Minibinder design against a Sordariomycetes nucleoside 2-deoxyribosyltransferase

The target is nucleoside 2-deoxyribosyltransferase from Sordariomycetes, with the sequence: MADESTDKATVLLPLSHPSSTTPTTKSIFLAGTTKSPWRESLTTSISHLPVTIFNPFRPDWDASWREDLSDARFRDQVDWELEMQERADVVVVYFEAGTEGHVSLLELGLCVRDGRALVACEEGYKKRGNVQAVCERFGVKMVGGFEELREELIRRLEG

The starting binder is: MADYRGVPRLPLEERERRIDELYAESLAEAKDEDERRKARFDHRFYRVAYLGKPIDAGSEAYKQFVADMRRLKAAGLIPPYEDR

The two are predicted to dock like this:
């Protein structure tokens, strides 16, 4: 009764790494802005699919952290995020209306060239035009919201 | 509340015991339901994060983790959603 990882979705959180025993399950990284519980909603939506979900969520982030590499806690988190983005088969990047998304824009730039990005960008995101242009140039699909993102992600994971 | 920051420096085989000890300490110190919820939530988070034991996204454990997250954010006990 020990093998539960291959038939359904599982979630990994910082700073955990996937098993090195060569999993055959596809993996996704949940990049993007965070103004809503969209990561949790998406995770629930695909919970029946055999996928490993790298979620960068961290509840112990606190205001005293320096956001630069002199703080080992910040360094460890960013290093983990970069590593998991490199490992993931699909990097989901969600741009919510009303967010700045500075880190999300950087992450898009890191993953767009190799075709692994799946981008959702809401109509009200201030830099939507730049995201749109980048996606078009590099042949990355951009959808307009959560429902379309969910549908496209499921199509990719099933297909 | 208990401090899990030292756990990653322990050998893997000692981490689970230490995580369980920290959970028990947090429960003993908890003053209300929110602090008990925080203790349970942290315990589940750090078991995943520091033991490498992923959560089944369809499980009751994951549903409770998400429900606890929402309540703790609303109570101000973990950071709110933030623009990144």
């Amino acid at each position: 009764m020990a093998d539960e990882s291959t038939d359904k979705a599982t979630v990994l959180l910082p700073l955990s790494h996937p098993s090195s025993t060569t999993p055959t399950t596809k993996s996704i990284f949940l990049a993007g802005t965070t103004k809503s519980p969209w990561r949790e909603s998406l995770t629930t939506s695909i919970s029946h699919l055999p996928v490993t979900i790298f979620n960068p969520f961290r509840p112990d982030w606190d205001a005293s952290w320096r956001e630069d590499l002199s703080d080992a806690r910040f360094r460890d988190q960013v290093d983990w995020e970069l590593e998991m983005q490199e490992r993931a088969d699909v990097v989901v990047v969600y741009f919510e209306a009303g967010t700045e998304g500075h880190v999300s824009l950087l992450e898009l730039g890191l993953c767009v060239r190799d075709g692994r990005a799946l981008v959702a960008c809401e109509e009200g995101y201030k830099k939507r035009g730049n995201v749109q242009a980048v996606c078009e140039r590099f042949g990355v699909k951009m959808v307009g919201g959560f429902e379309e993102l969910r549908e496209e992600l499921i199509r990719r994971l099933e297909g | 509340m208990a401090d899990y920051r030292g756990v990653p420096r322990l050998p893997l085989e000692e981490r689970e015991r230490r995580i369980d000890e920290l959970y028990a300490e947090s429960l003993a110190e908890a003053k209300d339901e929110d602090e008990r919820r925080k203790a349970r939530f942290d315990h589940r988070f750090y078991r995943v994060a520091y033991l490498g034991k992923p959560i089944d996204a369809g499980s009751e454990a994951y549903k409770q983790f998400v429900a606890d997250m929402r309540r703790l954010k609303a109570a101000g006990l973990i950071p709110p959603y933030e623009d990144r």

All structures and binding effects here are computed by a model rather than measured.

The first candidate carries D83→Q. The binder's D83, in a loop, lies against target T99 and E100 and hydrogen bonds to the backbone of E100 and G101. Predicted affinity comes out flat, and the starting design remains the running best. Q83 gives up those contacts and only grazes target G32, T33, T34 and R39, which suggests that the aspartate's bonds add little overall.

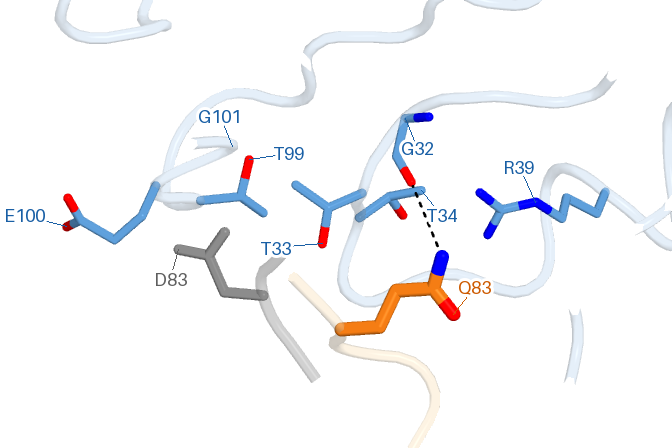
D83→Q, with the old side chain in gray, the new one in orange and target G32 to T34, R39 and T99 to G101 in blue. In every panel, a dashed line is a polar contact in that particular model; the text follows the consensus of the predictions, so the two can differ.

The next candidate is V48→I, in binder helix 2, where the valine rests on target L12 and L13. Built from the running best, this variant is predicted to be neither a stronger nor a weaker binder, and it is set aside. I48 keeps L13 but leaves L12. Both side chains are branched and nonpolar, and the extra carbon apparently finds nothing useful to fill.

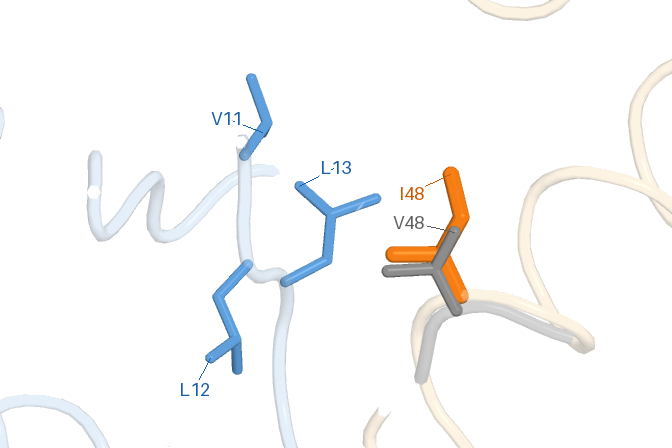
V48→I with target V11, L12 and L13.

A57→L changes a binder loop residue that makes a backbone hydrogen bond with target A9 and sits against A9 and S47. In this model, the mutation appears to leave the binder far worse at binding the target, so A57 stays. The model cannot place the mutant reliably, so there are no new contacts to read. A likely explanation is that leucine needs more room than the close approach of the two backbones allows.

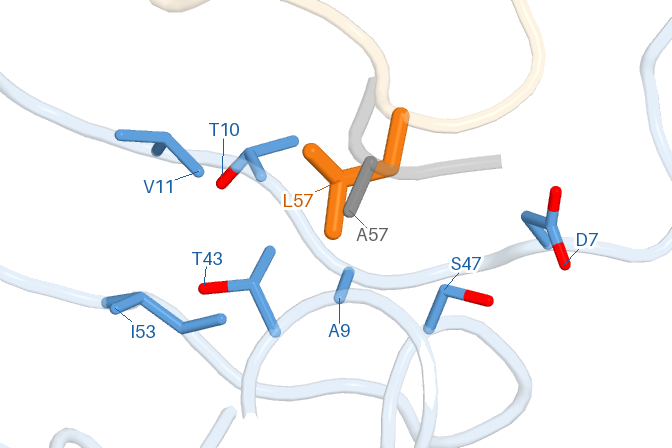
A57→L with nearby target residues, including A9, V11, T43 and S47.

M69→R falls in binder helix 3, where the methionine touches target E40 and F57. The binder bearing it underperforms the running best in the prediction and is dropped. R69 reaches both residues and adds a salt bridge with E40, while binder I78 loses target P59. The ion pair may not repay the cost of putting a charge beside the F57 ring, where a nonpolar chain is more at home.

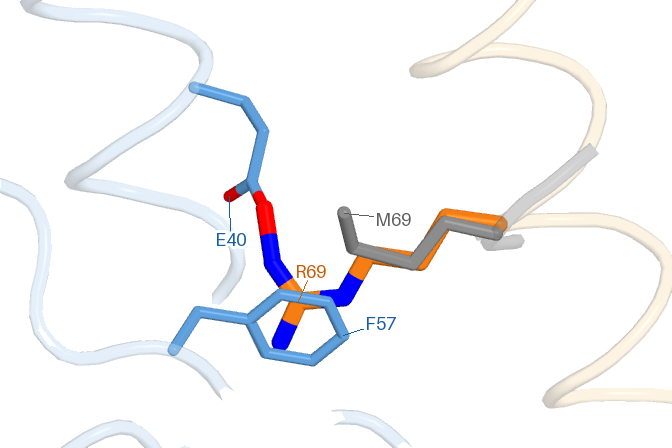
M69→R with target E40 and F57.

Y62→F removes the hydroxyl from a helix 3 tyrosine that lies on target V11 and T43. With this mutation, the binder's modelled hold on the target loosens, and the tyrosine is retained. F62 touches the same residues, so the contacts do not explain the loss. The hydroxyl seems to matter, although it shows no hydrogen bond to the target.

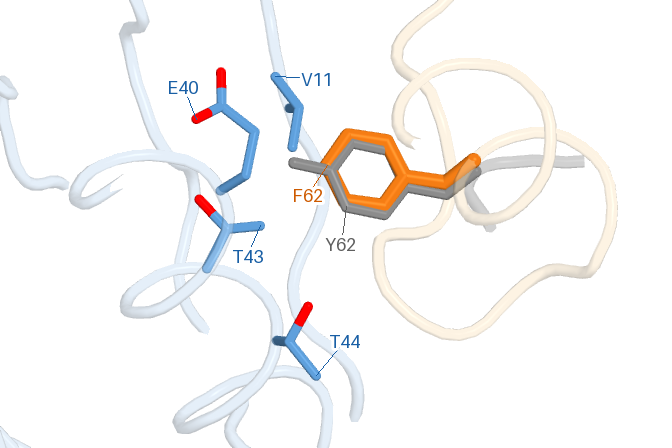
Y62→F with target V11, E40, T43 and T44.

F45→L replaces a helix 2 ring that spans target L13, F57, R58 and P59. With it, the predicted affinity of the binder for the target falls, and the running best stands. L45 reaches only P59. Binder F65 also loses target L13, and binder I78 loses P59. Leucine is hydrophobic too, but probably lacks the breadth to cover this patch and support the neighboring side chains.

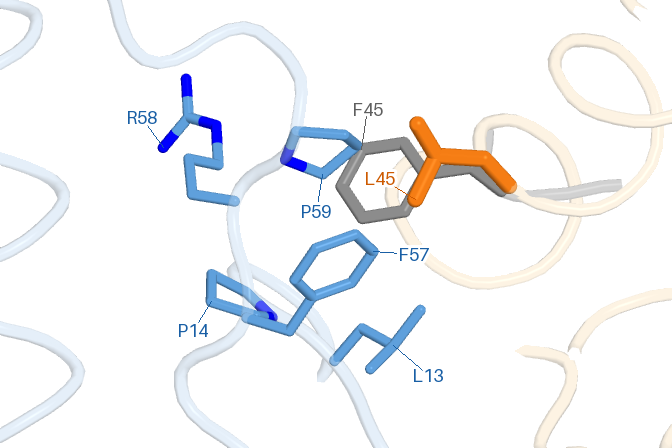
F45→L with target L13, P14, F57, R58 and P59.

R9→D reverses the charge of a binder loop residue that has no lasting contact with the target. The computed affinity is level with that of the running best, and the mutation is not taken up. D9 also stays clear of the target. Binder F45 loses its contact with target F57 at no evident cost, and the charge at position 9 seems to matter little.

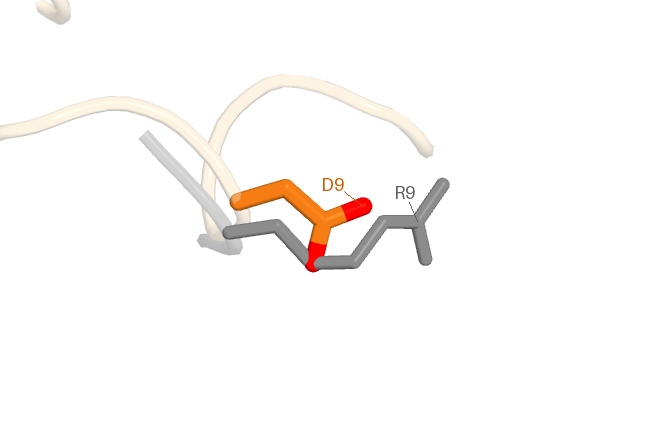
R9→D, with no target residue near enough to be drawn.

G52→L adds a side chain at a binder loop position that only brushes target S16. Against the running best, the variant is the weaker predicted binder and is discarded. L52 settles on target L15, and binder I55 and Y81 pick up target L13 and F57, respectively. However, binder F45 loses target F57, V48 loses L13 and I78 loses P59, while binder E82 comes near the like-charged target E67. The added bulk, or the loss of glycine's flexibility, probably shifts the binder enough to outweigh the new packing.

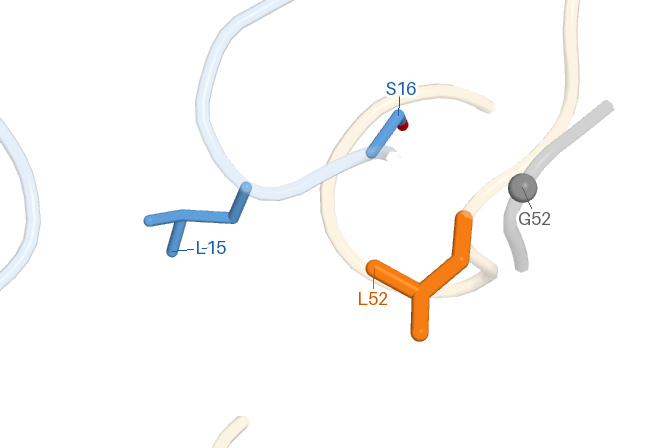
G52→L with target L15 and S16.

Y62→H puts a smaller, more polar ring in place of the binder tyrosine on target V11 and T43. The model suggests that this leaves the binder much worse at binding, and Y62 again stays. H62 keeps only T43. Binder F45 comes away from target F57 and R58, though binder P79 gains target W61. Together with the phenylalanine result, this suggests that the site prefers the whole tyrosine, with both its large ring and its hydroxyl.

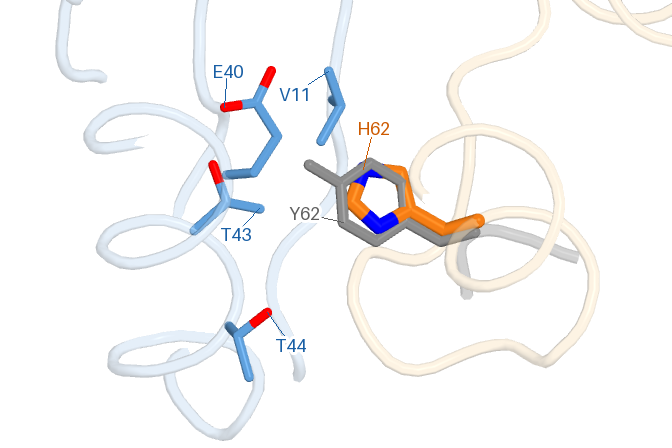
Y62→H with target V11, E40, T43 and T44.

F41→Y adds a hydroxyl to the helix 2 ring that contacts target F57 and P59. This binder is predicted to do less well than the running best and goes no further. Y41 holds P59 but not F57. Binder F45 loses target F57 as well, and binder E82 loses its backbone hydrogen bond with target T34. The hydroxyl may be too bulky or too polar for this hydrophobic cluster.

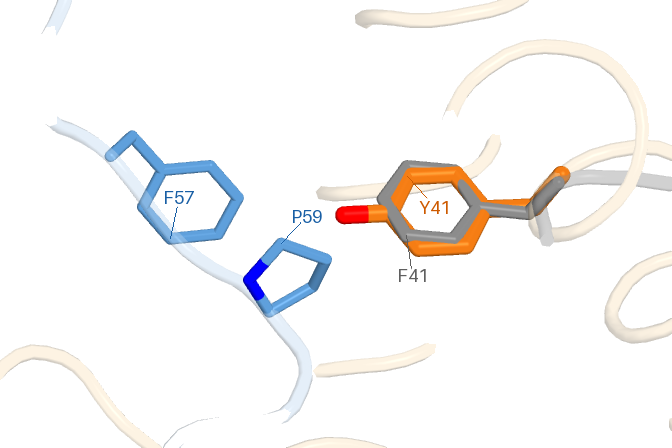
F41→Y with target F57 and P59.

F45→I tries a beta-branched side chain in place of the binder ring covering target L13, F57, R58 and P59. The predicted grip on the target slackens, so F45 is kept. I45 touches F57 and P59 but misses L13 and R58, and binder P54 and I78 lose target T10 and P59, respectively. As with leucine, a smaller aliphatic group seems unable to stand in for the flat ring.

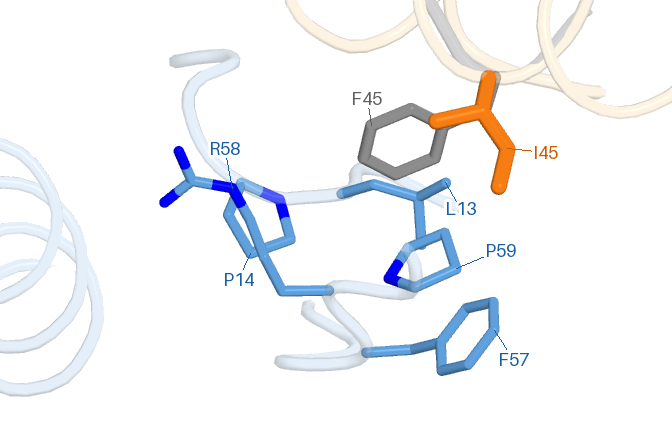
F45→I with target L13, P14, F57, R58 and P59.

I55→P alters a binder loop residue whose backbone hydrogen bonds with that of target V11, in a strand. The expected affinity drops sharply, and the mutation is rejected. No trustworthy bound arrangement emerges. Proline has no amide hydrogen to donate and restricts the backbone's shape, so it plausibly breaks the pairing with the target strand.

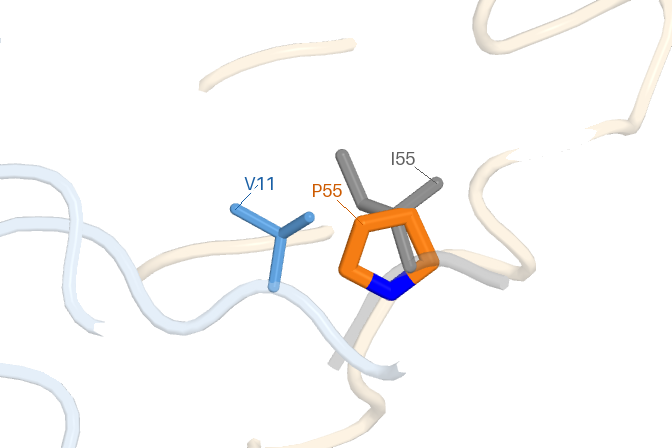
I55→P with target V11.

D83→M puts a nonpolar chain in place of the binder aspartate that touches target T99 and E100 and bonds to the E100 and G101 backbone. Predicted affinity reads flat, leaving the running best unchanged. M83 lies on target W61 instead, and binder E82 forms a salt bridge with target R39. Binder F45 loses target F57 and R58, and binder Y81 loses target S36. As with glutamine, this end of the binder seems able to rearrange with little net effect.

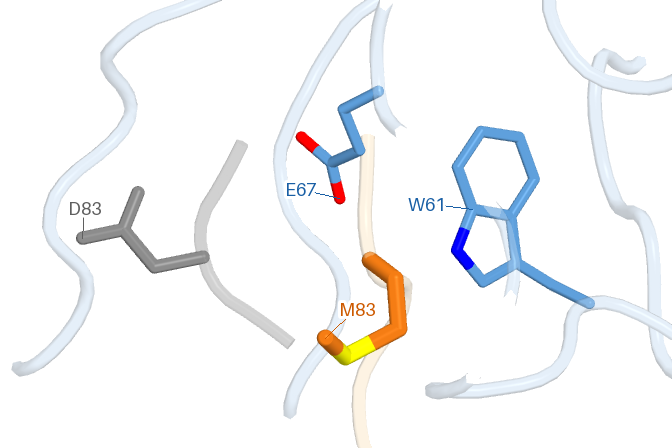
D83→M with target W61 and E67, the old binder laid onto the new pose.

E82→Q removes the charge from a binder loop residue that shares a backbone hydrogen bond with target T34. The variant is predicted to be the stronger binder and becomes the running best. Q82 keeps that bond and adds another from its backbone to T34, while binder Y81 lets go of target S36 and P37. A neutral amide may let the loop seat better on a region that includes acidic residues such as target E100.

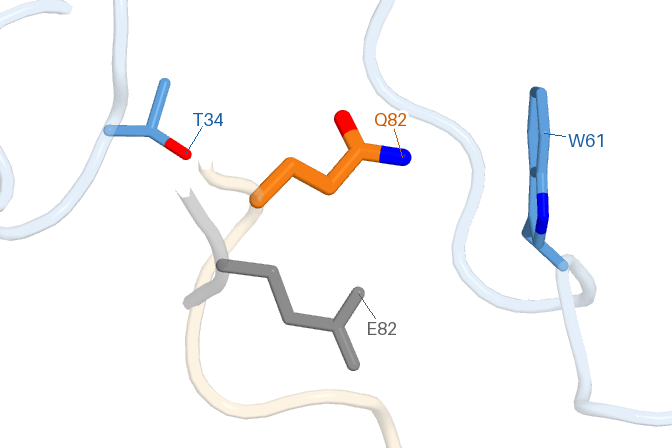
E82→Q with target T34 and W61.

F45→L is now tested with Q82 in place, where the binder's F45 still covers target L13, F57, R58 and P59. In this model, it appears to make the binder far worse at binding, and it is not carried forward. L45 again reaches only P59. Binder Y46 gains packing on target D60, and the backbones of binder V48 and A49 bond to target S16, but these additions apparently cannot replace the ring.

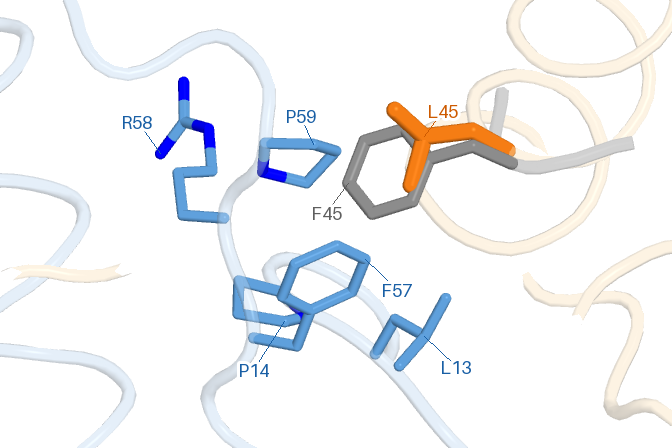
F45→L on the Q82 design, with target L13, P14, F57, R58 and P59.

R70→D reverses a charge in binder helix 3, at a position with no stable target contact. The binder bearing it is predicted to outperform the running best and takes its place, with Q82 retained. D70 does not contact the target either. Elsewhere, binder R5 meets target R73, the backbone of binder V48 bonds to target S16, and binder A49 settles on target L13. The effect is presumably indirect, through overall charge or the set of the helices, and the contacts do not establish a cause.

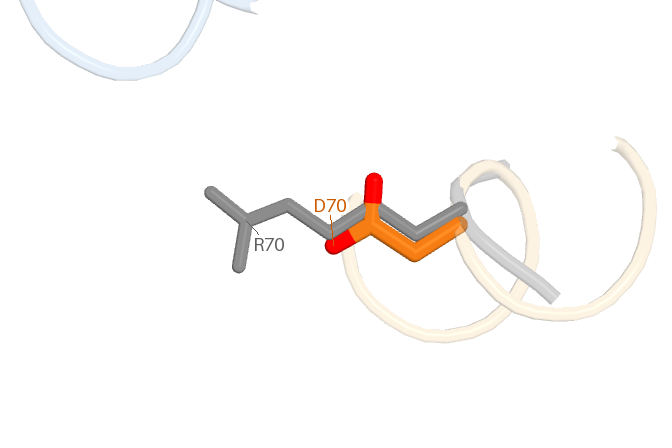
R70→D, with no target residue within drawing range.

Q82→M replaces the binder glutamine whose backbone bonds to target T34. With it, the modelled hold on the target weakens, so Q82 stays. M82 preserves those bonds and adds packing on target W61, so the contacts alone do not account for the decline. Since glutamine beats both glutamate and methionine, the position seems to suit a side chain that is polar but uncharged.

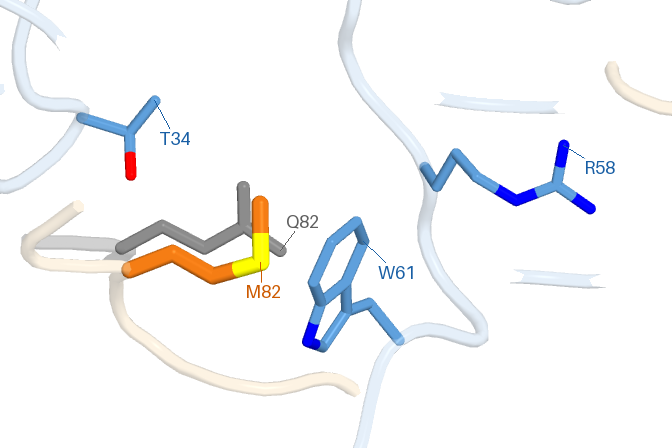
Q82→M with target T34, R58 and W61.

The best design overall carries R70→D/E82→Q. It is predicted to bind far better than the starting design, with a confidently modelled interface. Its sequence is: MADYRGVPRLPLEERERRIDELYAESLAEAKDEDERRKARFDHRFYRVAYLGKPIDAGSEAYKQFVADMDRLKAAGLIPPYQDR

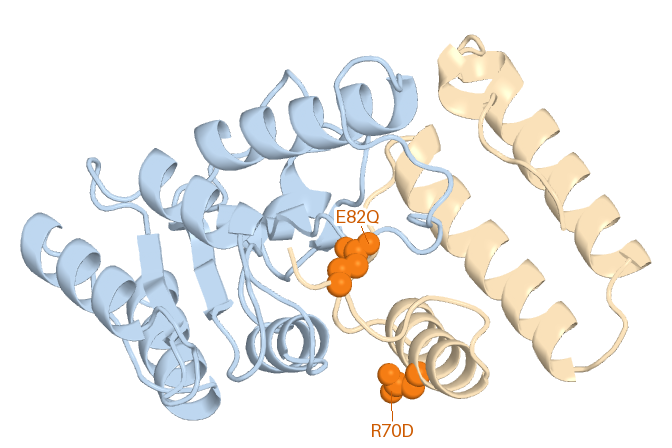
The final complex, with the target in pale blue, the binder in pale orange and the side chains that differ from the start as orange spheres.

For this target, the predictions favor a hydrophobic cluster on the patch formed by its L13, F57 and P59. On the binder, that means phenylalanine at 41 and 45 and methionine at 69. A hydroxyl at 41, leucine or isoleucine at 45, and arginine at 69 all lower predicted affinity, even though the arginine gains a salt bridge. Binder position 62, beside target T43, does best as tyrosine.

The predictions also favor backbone pairing of binder I55 and A57 with target V11 and A9. Proline at 55 and bulk at 57 are best avoided, and glycine is preferred to leucine at 52. Near the binder's C terminus, neutral glutamine at 82 is favored against target T34, while R84 pairs with target E81 and bonds to the backbone of H102 to S104, though that arginine is not varied here. Away from the contact surface, aspartate is preferred to arginine at 70. Binder positions 9, 48 and 83 tolerate the mutations tried, with no predicted gain.